A binder for this site on an alphaproteobacterial phosphopantetheine-binding protein had to deal with two chemistries at once. The surface was largely helical, with exposed leucine, methionine and phenylalanine side chains lying among glutamates, so covering the hydrophobic parts meant also accommodating negative charge. All structures and effects described here were computed, and none was measured by experiment.

The target sequence: MTTEIETKVISAIVELLDMDDASAVTSKTRIEDDLGIDSGLLLELFMMLEEQVPDLEIEPAELRPEQFATVESFAALIQSCTKEKVPA

The starting nanobody: QVQLQESGGGLVQAGGSLRLSCAASGRTDSLKAMGWFRQAPGKEREFVAAISWRLGLSYDADSVKGRFAISRDNAKNTVYLQMNSLKPEDTAVYYCAALTGYRGITSPEYYAYWGQGTQVTVSS

Computed backbone of the complex, before any changes:
């Protein structure tokens, strides 16, 4: 099942890469390995999602590569970085 | 509507360090990222590094990776470029630039605001 955040991630990727449609992008798609999104484009992707996800806050020093390896892992990262989450 | 003011350029021997500063003023609420570009005589303007304004995520060009570090101080609306292990090929005019969108972070044509440039000269 595609989440709301995952749908926003897919839409941002489609816009970033000027794709004709989203049919080739799924939750399992690998952001760098399948789509060629390098660290420069990844920064642009983060900035696009900042506009669409309320109160997105990221701690750069805590990011790890597996968190943005696929569409679904990236969506999970974005979800965990919103103010919506319950404090521990 | 945004003014950028660079400082910190100068003459330095190879292997040395410099720290560039870029202070942003005016209507800075529209800024999404800040970047550093450089232009050597007879060459095109080249991307050096950029940092997202609110997220603090950064990206460096391969030619300066490991030697240069971009950082920001949001309280002062200022970005910095720490330049270490300088080489003669780093000699250029360094420009600060501000991006109001989220596309083209390495492309100078997407940046809306520019400083006047500061000269960095690295002698061998």
């Amino acid at each position: 099942m595609t989440t709301e955040i995952e749908t926003k991630v897919i839409s941002a990727i489609v816009e970033l890469l000027d794709m004709d449609d989203a049919s080739a992008v799924t939750s399992k798609t690998r952001i760098e390995d399948d789509l060629g999104i390098d660290s420069g484009l990844l920064l642009e992707l983060f900035m696009m999602l900042e506009e669409q996800v309320p109160d997105l806050e990221i701690e750069p020093a805590e990011l790890r590569p597996e968190q943005f390896a696929t569409v679904e892992s990236f969506a999970a990262l974005i979800q965990s970085c919103t103010k919506e989450k319950v404090p521990a | 509507q945004v003014q950028l003011q660079e400082s910190g350029g100068g003459l330095v021997q190879a292997g040395g360090s410099l720290r560039l500063s870029c202070a942003a003023s005016g209507r800075t609420d529209s800024l999404k990222a800040m970047g550093w570009f450089r232009q050597a005589p007879g060459k095109e303007r080249e991307f050096v590094a950029a940092i997202s304004w609110r997220l603090g995520l950064s990206y460096d060009a391969d030619s300066v990776k490991g030697r240069f570090a971009i950082s920001r101080d949001n309280a002062k609306n200022t970005v910095y470029l720490q330049m270490n292990s300088l080489k003669p090929e780093d000699t250029a005019v360094y420009y600060c630039a501000a991006l109001t969108g989220y596309r083209g972070i390495t492309s100078p044509e997407y940046y809306a605001y520019w400083g006047q440039g500061t000269q960095v000269t690295v002698s061998s």

Numbering is sequential along each chain, without an antibody scheme, and every mutation is in the nanobody. At the start, its CDR1 placed K32 against target E51 and A33 against target M47. In CDR2, S52, L55 and L57 covered the target's L43, F46 and M47, while R54 paired with target E50. CDR3 reached across to the target's E15, D18, E44 and M48. Each variant was made from the best design so far, the baseline, and compared with it.

## Variant 1: L55F+I105H

L55F+I105H was predicted to weaken binding. In CDR2, L55 had rested on the target's F46 and E50, whereas phenylalanine left F46 for the target's L56 and I58. In CDR3, H105 kept the isoleucine's contacts and added a hydrogen bond to target E44. Losing the packing on F46 or putting a polar ring against target L43 could each have been costly.

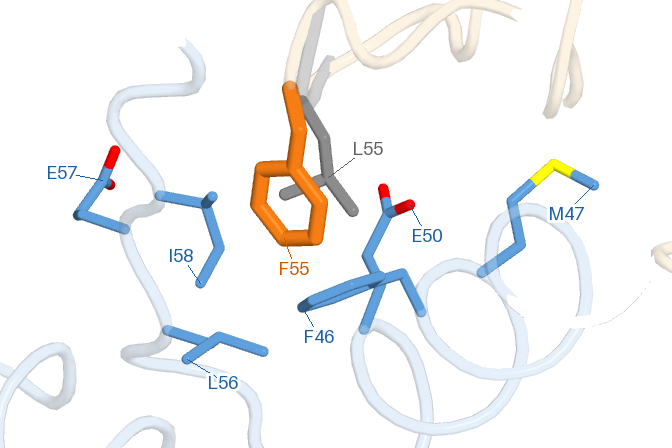
L55F near target F46, E50, L56 and I58, with the old side chain gray, the new one orange and target residues blue. In every panel, a dashed line is a polar contact in that particular model; some don't hold up in repeat predictions, and the text doesn't count them.

## Variant 2: Y102R

The predicted effect of Y102R was essentially neutral, so the baseline stood. The tyrosine had hydrogen-bonded to target E15 and lain on M47 and M48. Arginine kept the methionine contacts and formed salt bridges with target E15 and E51. Charged groups give up water when they pair, which may explain why the bridges brought no net gain.

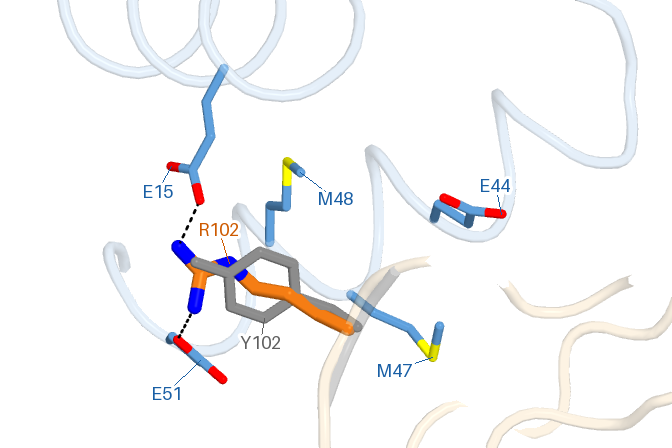
Y102R with target E15, M47, M48 and E51.

## Variant 3: Y59L+G104Y

Y59L+G104Y was computed to be favorable and became the baseline. L59 in CDR2 sat on the target's S39 and G40 as the tyrosine had, and Y104 in CDR3 kept the glycine's backbone hydrogen bond to target E44. The visible change was next door, where binder R103 traded its salt bridge with target D18 for one with E44 and settled against target L16. That repositioning may have supplied the gain, though neither mutation could be credited alone.

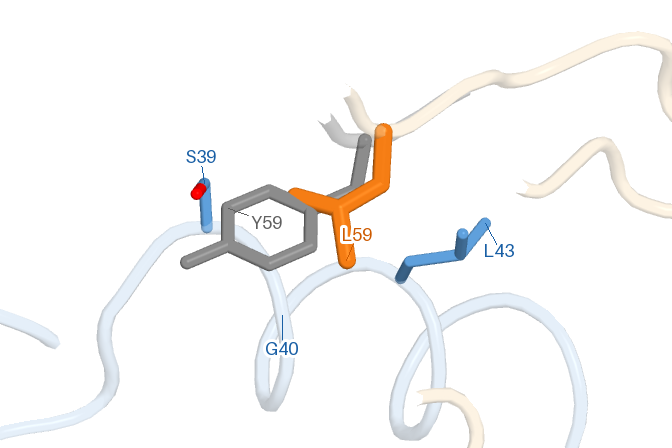
Y59L with target S39, G40 and L43.

## Variant 4: A33T+Y104F

A33T+Y104F left predicted binding about unchanged and was not kept. T33 only grazed target M47, on which the alanine had packed, while binder L55 picked up a contact there. F104 preserved the backbone hydrogen bond to target E44, suggesting that the tyrosine hydroxyl mattered little.

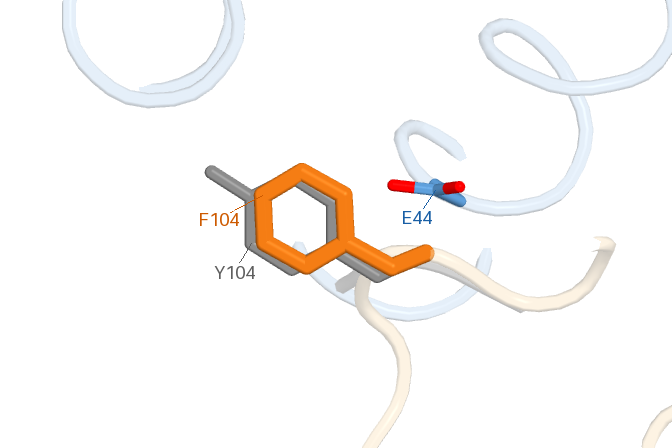
Y104F beside target E44.

## Variant 5: L57A

L57A was predicted to weaken binding sharply. This CDR2 leucine had spanned the target's L43, F46 and P60, and alanine reached only P60. With no other mutation present, the likely cause was the hydrophobic surface left uncovered.

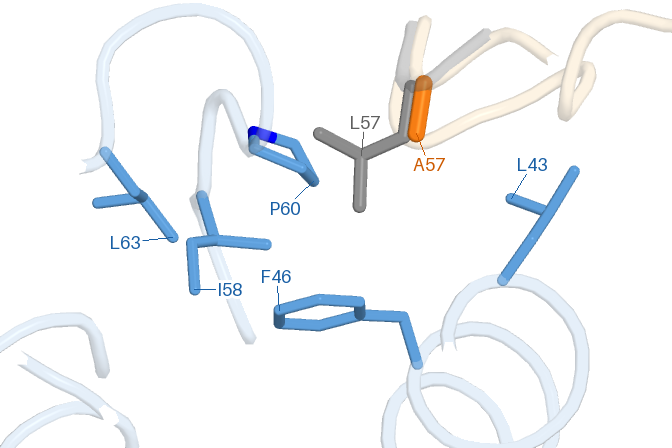
L57A among target L43, F46 and P60.

## Variant 6: L55Q+R103D

For L55Q+R103D, the predicted effect was strongly negative. Q55 hydrogen-bonded to the backbone of target L56 and I58 but gave up the leucine's packing on F46. R103 had tied together the target's E44 carboxylate and L16 backbone, whereas aspartate hardly reached E44 and carried the same charge. Both changes were plausible liabilities.

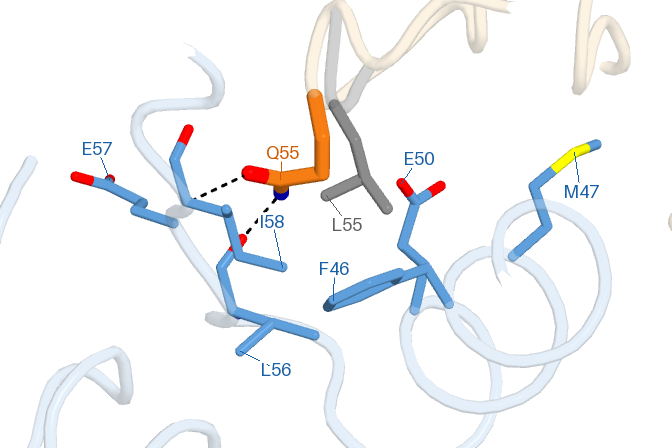
L55Q with target F46, E50, L56 and I58.

## Variant 7: R103K+I105F

R103K+I105F was computed to be highly unfavorable. Lysine still touched target E44 but made neither the salt bridge nor the hydrogen bond to L16, so positive charge alone did not reproduce the arginine's contacts. F105 extended onto target M47 but lost the backbone hydrogen bond to E44. Either mutation could have loosened CDR3's hold on that glutamate.

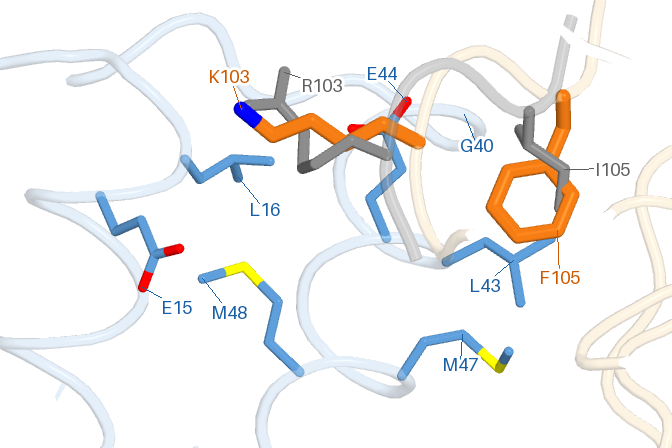
R103K+I105F with target L16, L43, E44 and M47.

## Variant 8: M34V+Y102Q

M34V+Y102Q was predicted to strengthen binding, and both mutations entered the baseline. Position 34 in CDR1 made no steady contact with the target before or after. Q102 kept the tyrosine's packing on the target's M47, M48 and E51 but dropped the hydrogen bond to E15, and binder A33 lost touch with M47. The contacts did not explain the gain or show which mutation produced it.

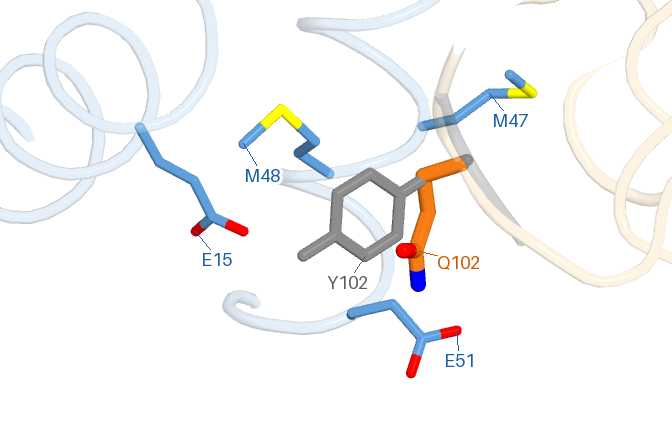
Y102Q with target E15, M47, M48 and E51.

## Variant 9: S58G+R103W

A large loss of predicted binding followed S58G+R103W. Binder position 58 only brushed target L43 as either serine or glycine. Tryptophan spread over the target's E15, E44, M47 and M48, but the arginine's polar bonds disappeared, as did the packing of binder Q102. The indole seemed to have taken over its neighbor's surface, although added flexibility from glycine could also have contributed.

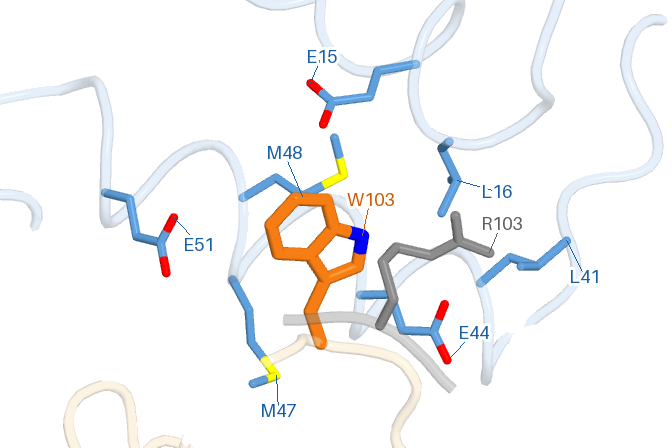
R103W with target E15, L16, E44, M47 and M48.

## Variant 10: L59T+R103N

L59T+R103N was computed to be unfavorable. T59 kept the leucine's contacts and added hydrogen bonds to target S39 and the G40 backbone. N103 left the target's L16 and E44 for M47 and E51, and binder Q102 again lost its packing. The penalty was milder than in the other variants lacking R103, perhaps because the new hydrogen bonds partly compensated.

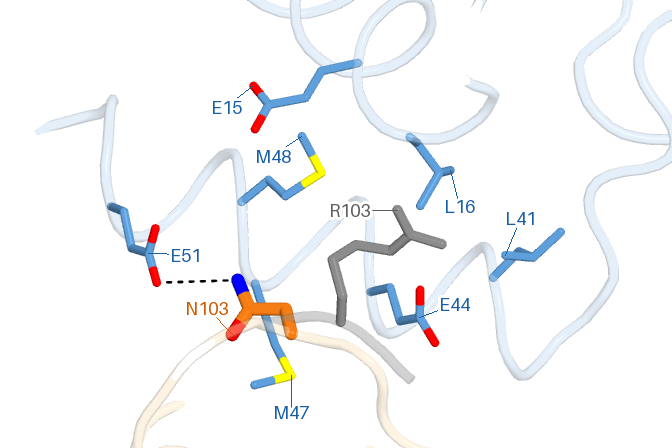
R103N with target L16, E44, M47 and E51.

## Variant 11: L55I+R103L

The predicted effect of L55I+R103L was markedly negative. I55 stayed on the target's F46 and E50, exchanging L56 for I58. L103, unable to pair with target E44, moved onto M47 and M48, which binder Q102 vacated. Since the change at position 55 was conservative, loss of the arginine was the likelier cause.

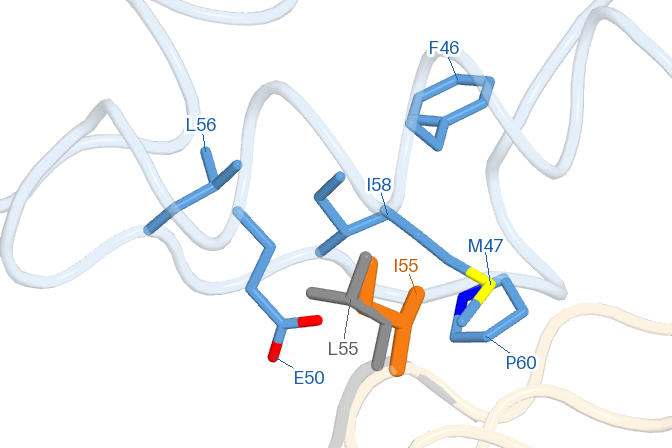
L55I with target F46, E50, L56 and I58.

## Variant 12: R103V

R103V on its own was predicted to weaken binding greatly. Valine touched the target's E44 and M47 but could form neither the salt bridge nor the hydrogen bond to the L16 backbone, and binder Q102 lost its packing once more. This isolated position 103 and supported the inference that the arginine's reach and guanidinium group held this part of CDR3 in place.

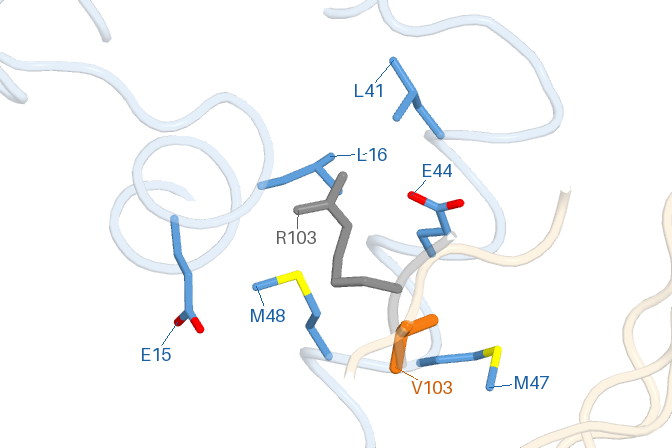
R103V with target L16, E44 and M47.

## Variant 13: L55Y

L55Y was computed to be strongly unfavorable. Tyrosine lay along the target loop at L56, E57 and I58 and hydrogen-bonded to its backbone, but lost the leucine's contact with F46. Extra loop contacts apparently could not replace a compact aliphatic fit against the helix.

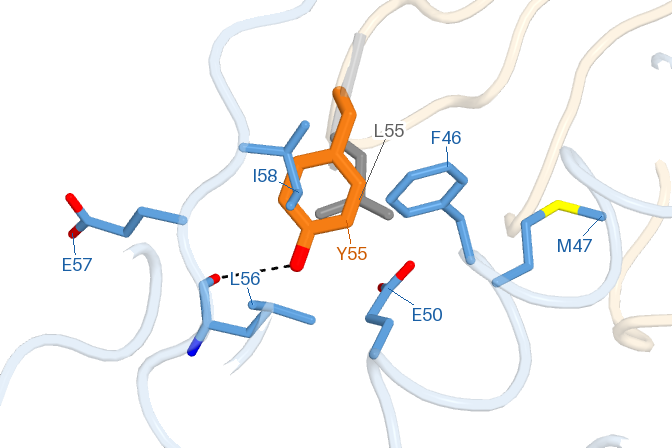
L55Y with target F46, E50, L56, E57 and I58.

## Variant 14: S52D+Y104R

With S52D+Y104R, predicted binding fell steeply. S52 in CDR2 had fitted against target M47, whereas aspartate lost that contact and brought negative charge close to target E50. R104 retained the backbone hydrogen bond to target E44 without adding a salt bridge, and binder R103 stopped packing on that glutamate. Repulsion was a reasonable explanation, but the disturbance in CDR3 may have shared the blame.

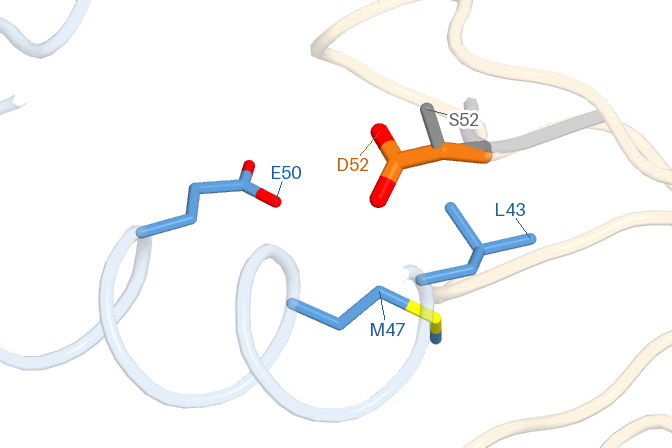
S52D with target L43, M47 and E50.

## Variant 15: L55F+L57N

L55F+L57N had a large negative predicted effect. This time F55 kept the leucine's contacts, including target F46, and added I58. N57 held only target L43, losing F46, I58 and P60. The retreat from that hydrophobic patch resembled L57A, though the phenylalanine may have carried its own cost.

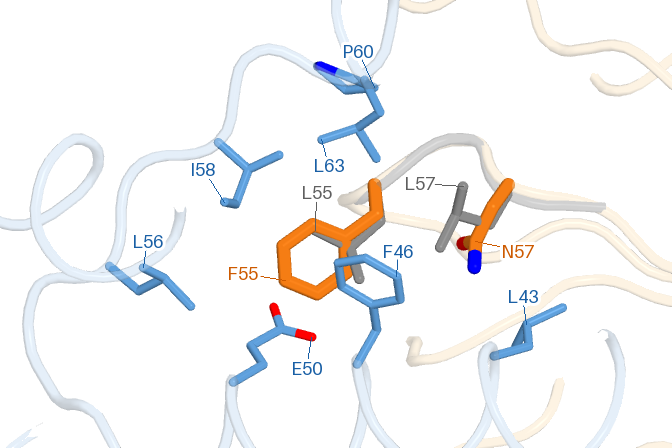
L55F+L57N with target L43, F46, I58 and P60, the old binder laid onto the new pose.

## Variant 16: Q102P

Q102P was predicted to strengthen binding and became the baseline. Proline covered the target's M47, M48 and E51 as glutamine had. Binder K32 gained packing on target M47 and E51 and a salt bridge with E50, while binder L57 lost contact with target I58. Proline may have stiffened CDR3 in a suitable shape or left more room for the lysine.

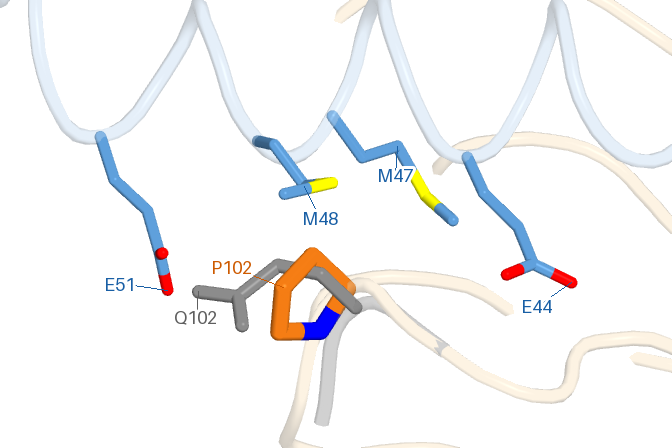
Q102P with target E44, M47, M48 and E51.

## The resulting design

The best design overall carried M34V+Y59L+Q102P+G104Y. It was predicted to bind far more strongly than the start, with a confidently modelled interface.

Its sequence: QVQLQESGGGLVQAGGSLRLSCAASGRTDSLKAVGWFRQAPGKEREFVAAISWRLGLSLDADSVKGRFAISRDNAKNTVYLQMNSLKPEDTAVYYCAALTGPRYITSPEYYAYWGQGTQVTVSS

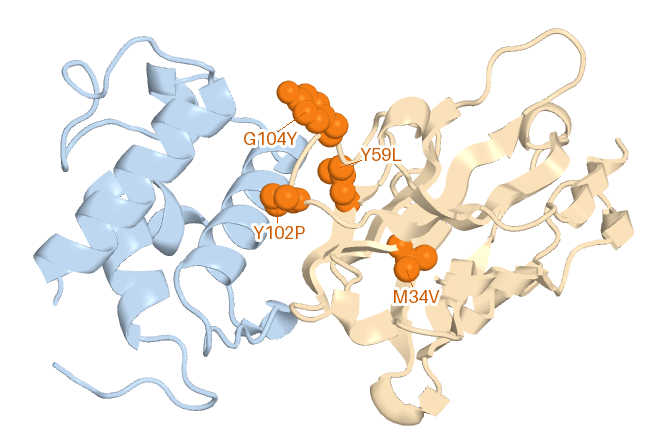
The final complex, with the target pale blue, the binder pale orange and side chains that differ from the start as orange spheres.

The predictions favored a hydrophobic center bordered by well-placed positive charges. In the binder's CDR2, L57 covered the target's L43, F46 and P60, and L55 fitted against F46 and E50. In CDR3, arginine at 103 paired with target E44 and packed on L16, while the backbones of Y104 and I105 hydrogen-bonded to the same glutamate. Proline at 102 suited the target's M47 and M48. Binder K32 and R54 both paired with target E50, although neither was tested by mutation.

The predictions argued against replacing the binder's R103, shortening L57 or making it polar, and putting an aromatic ring at 55. With less certainty, they also disfavored an acidic side chain near the target's glutamates. Additional hydrogen bonds or salt bridges were no guarantee of a predicted gain, and the favored designs all preserved the leucine packing on target F46 and the grip on E44.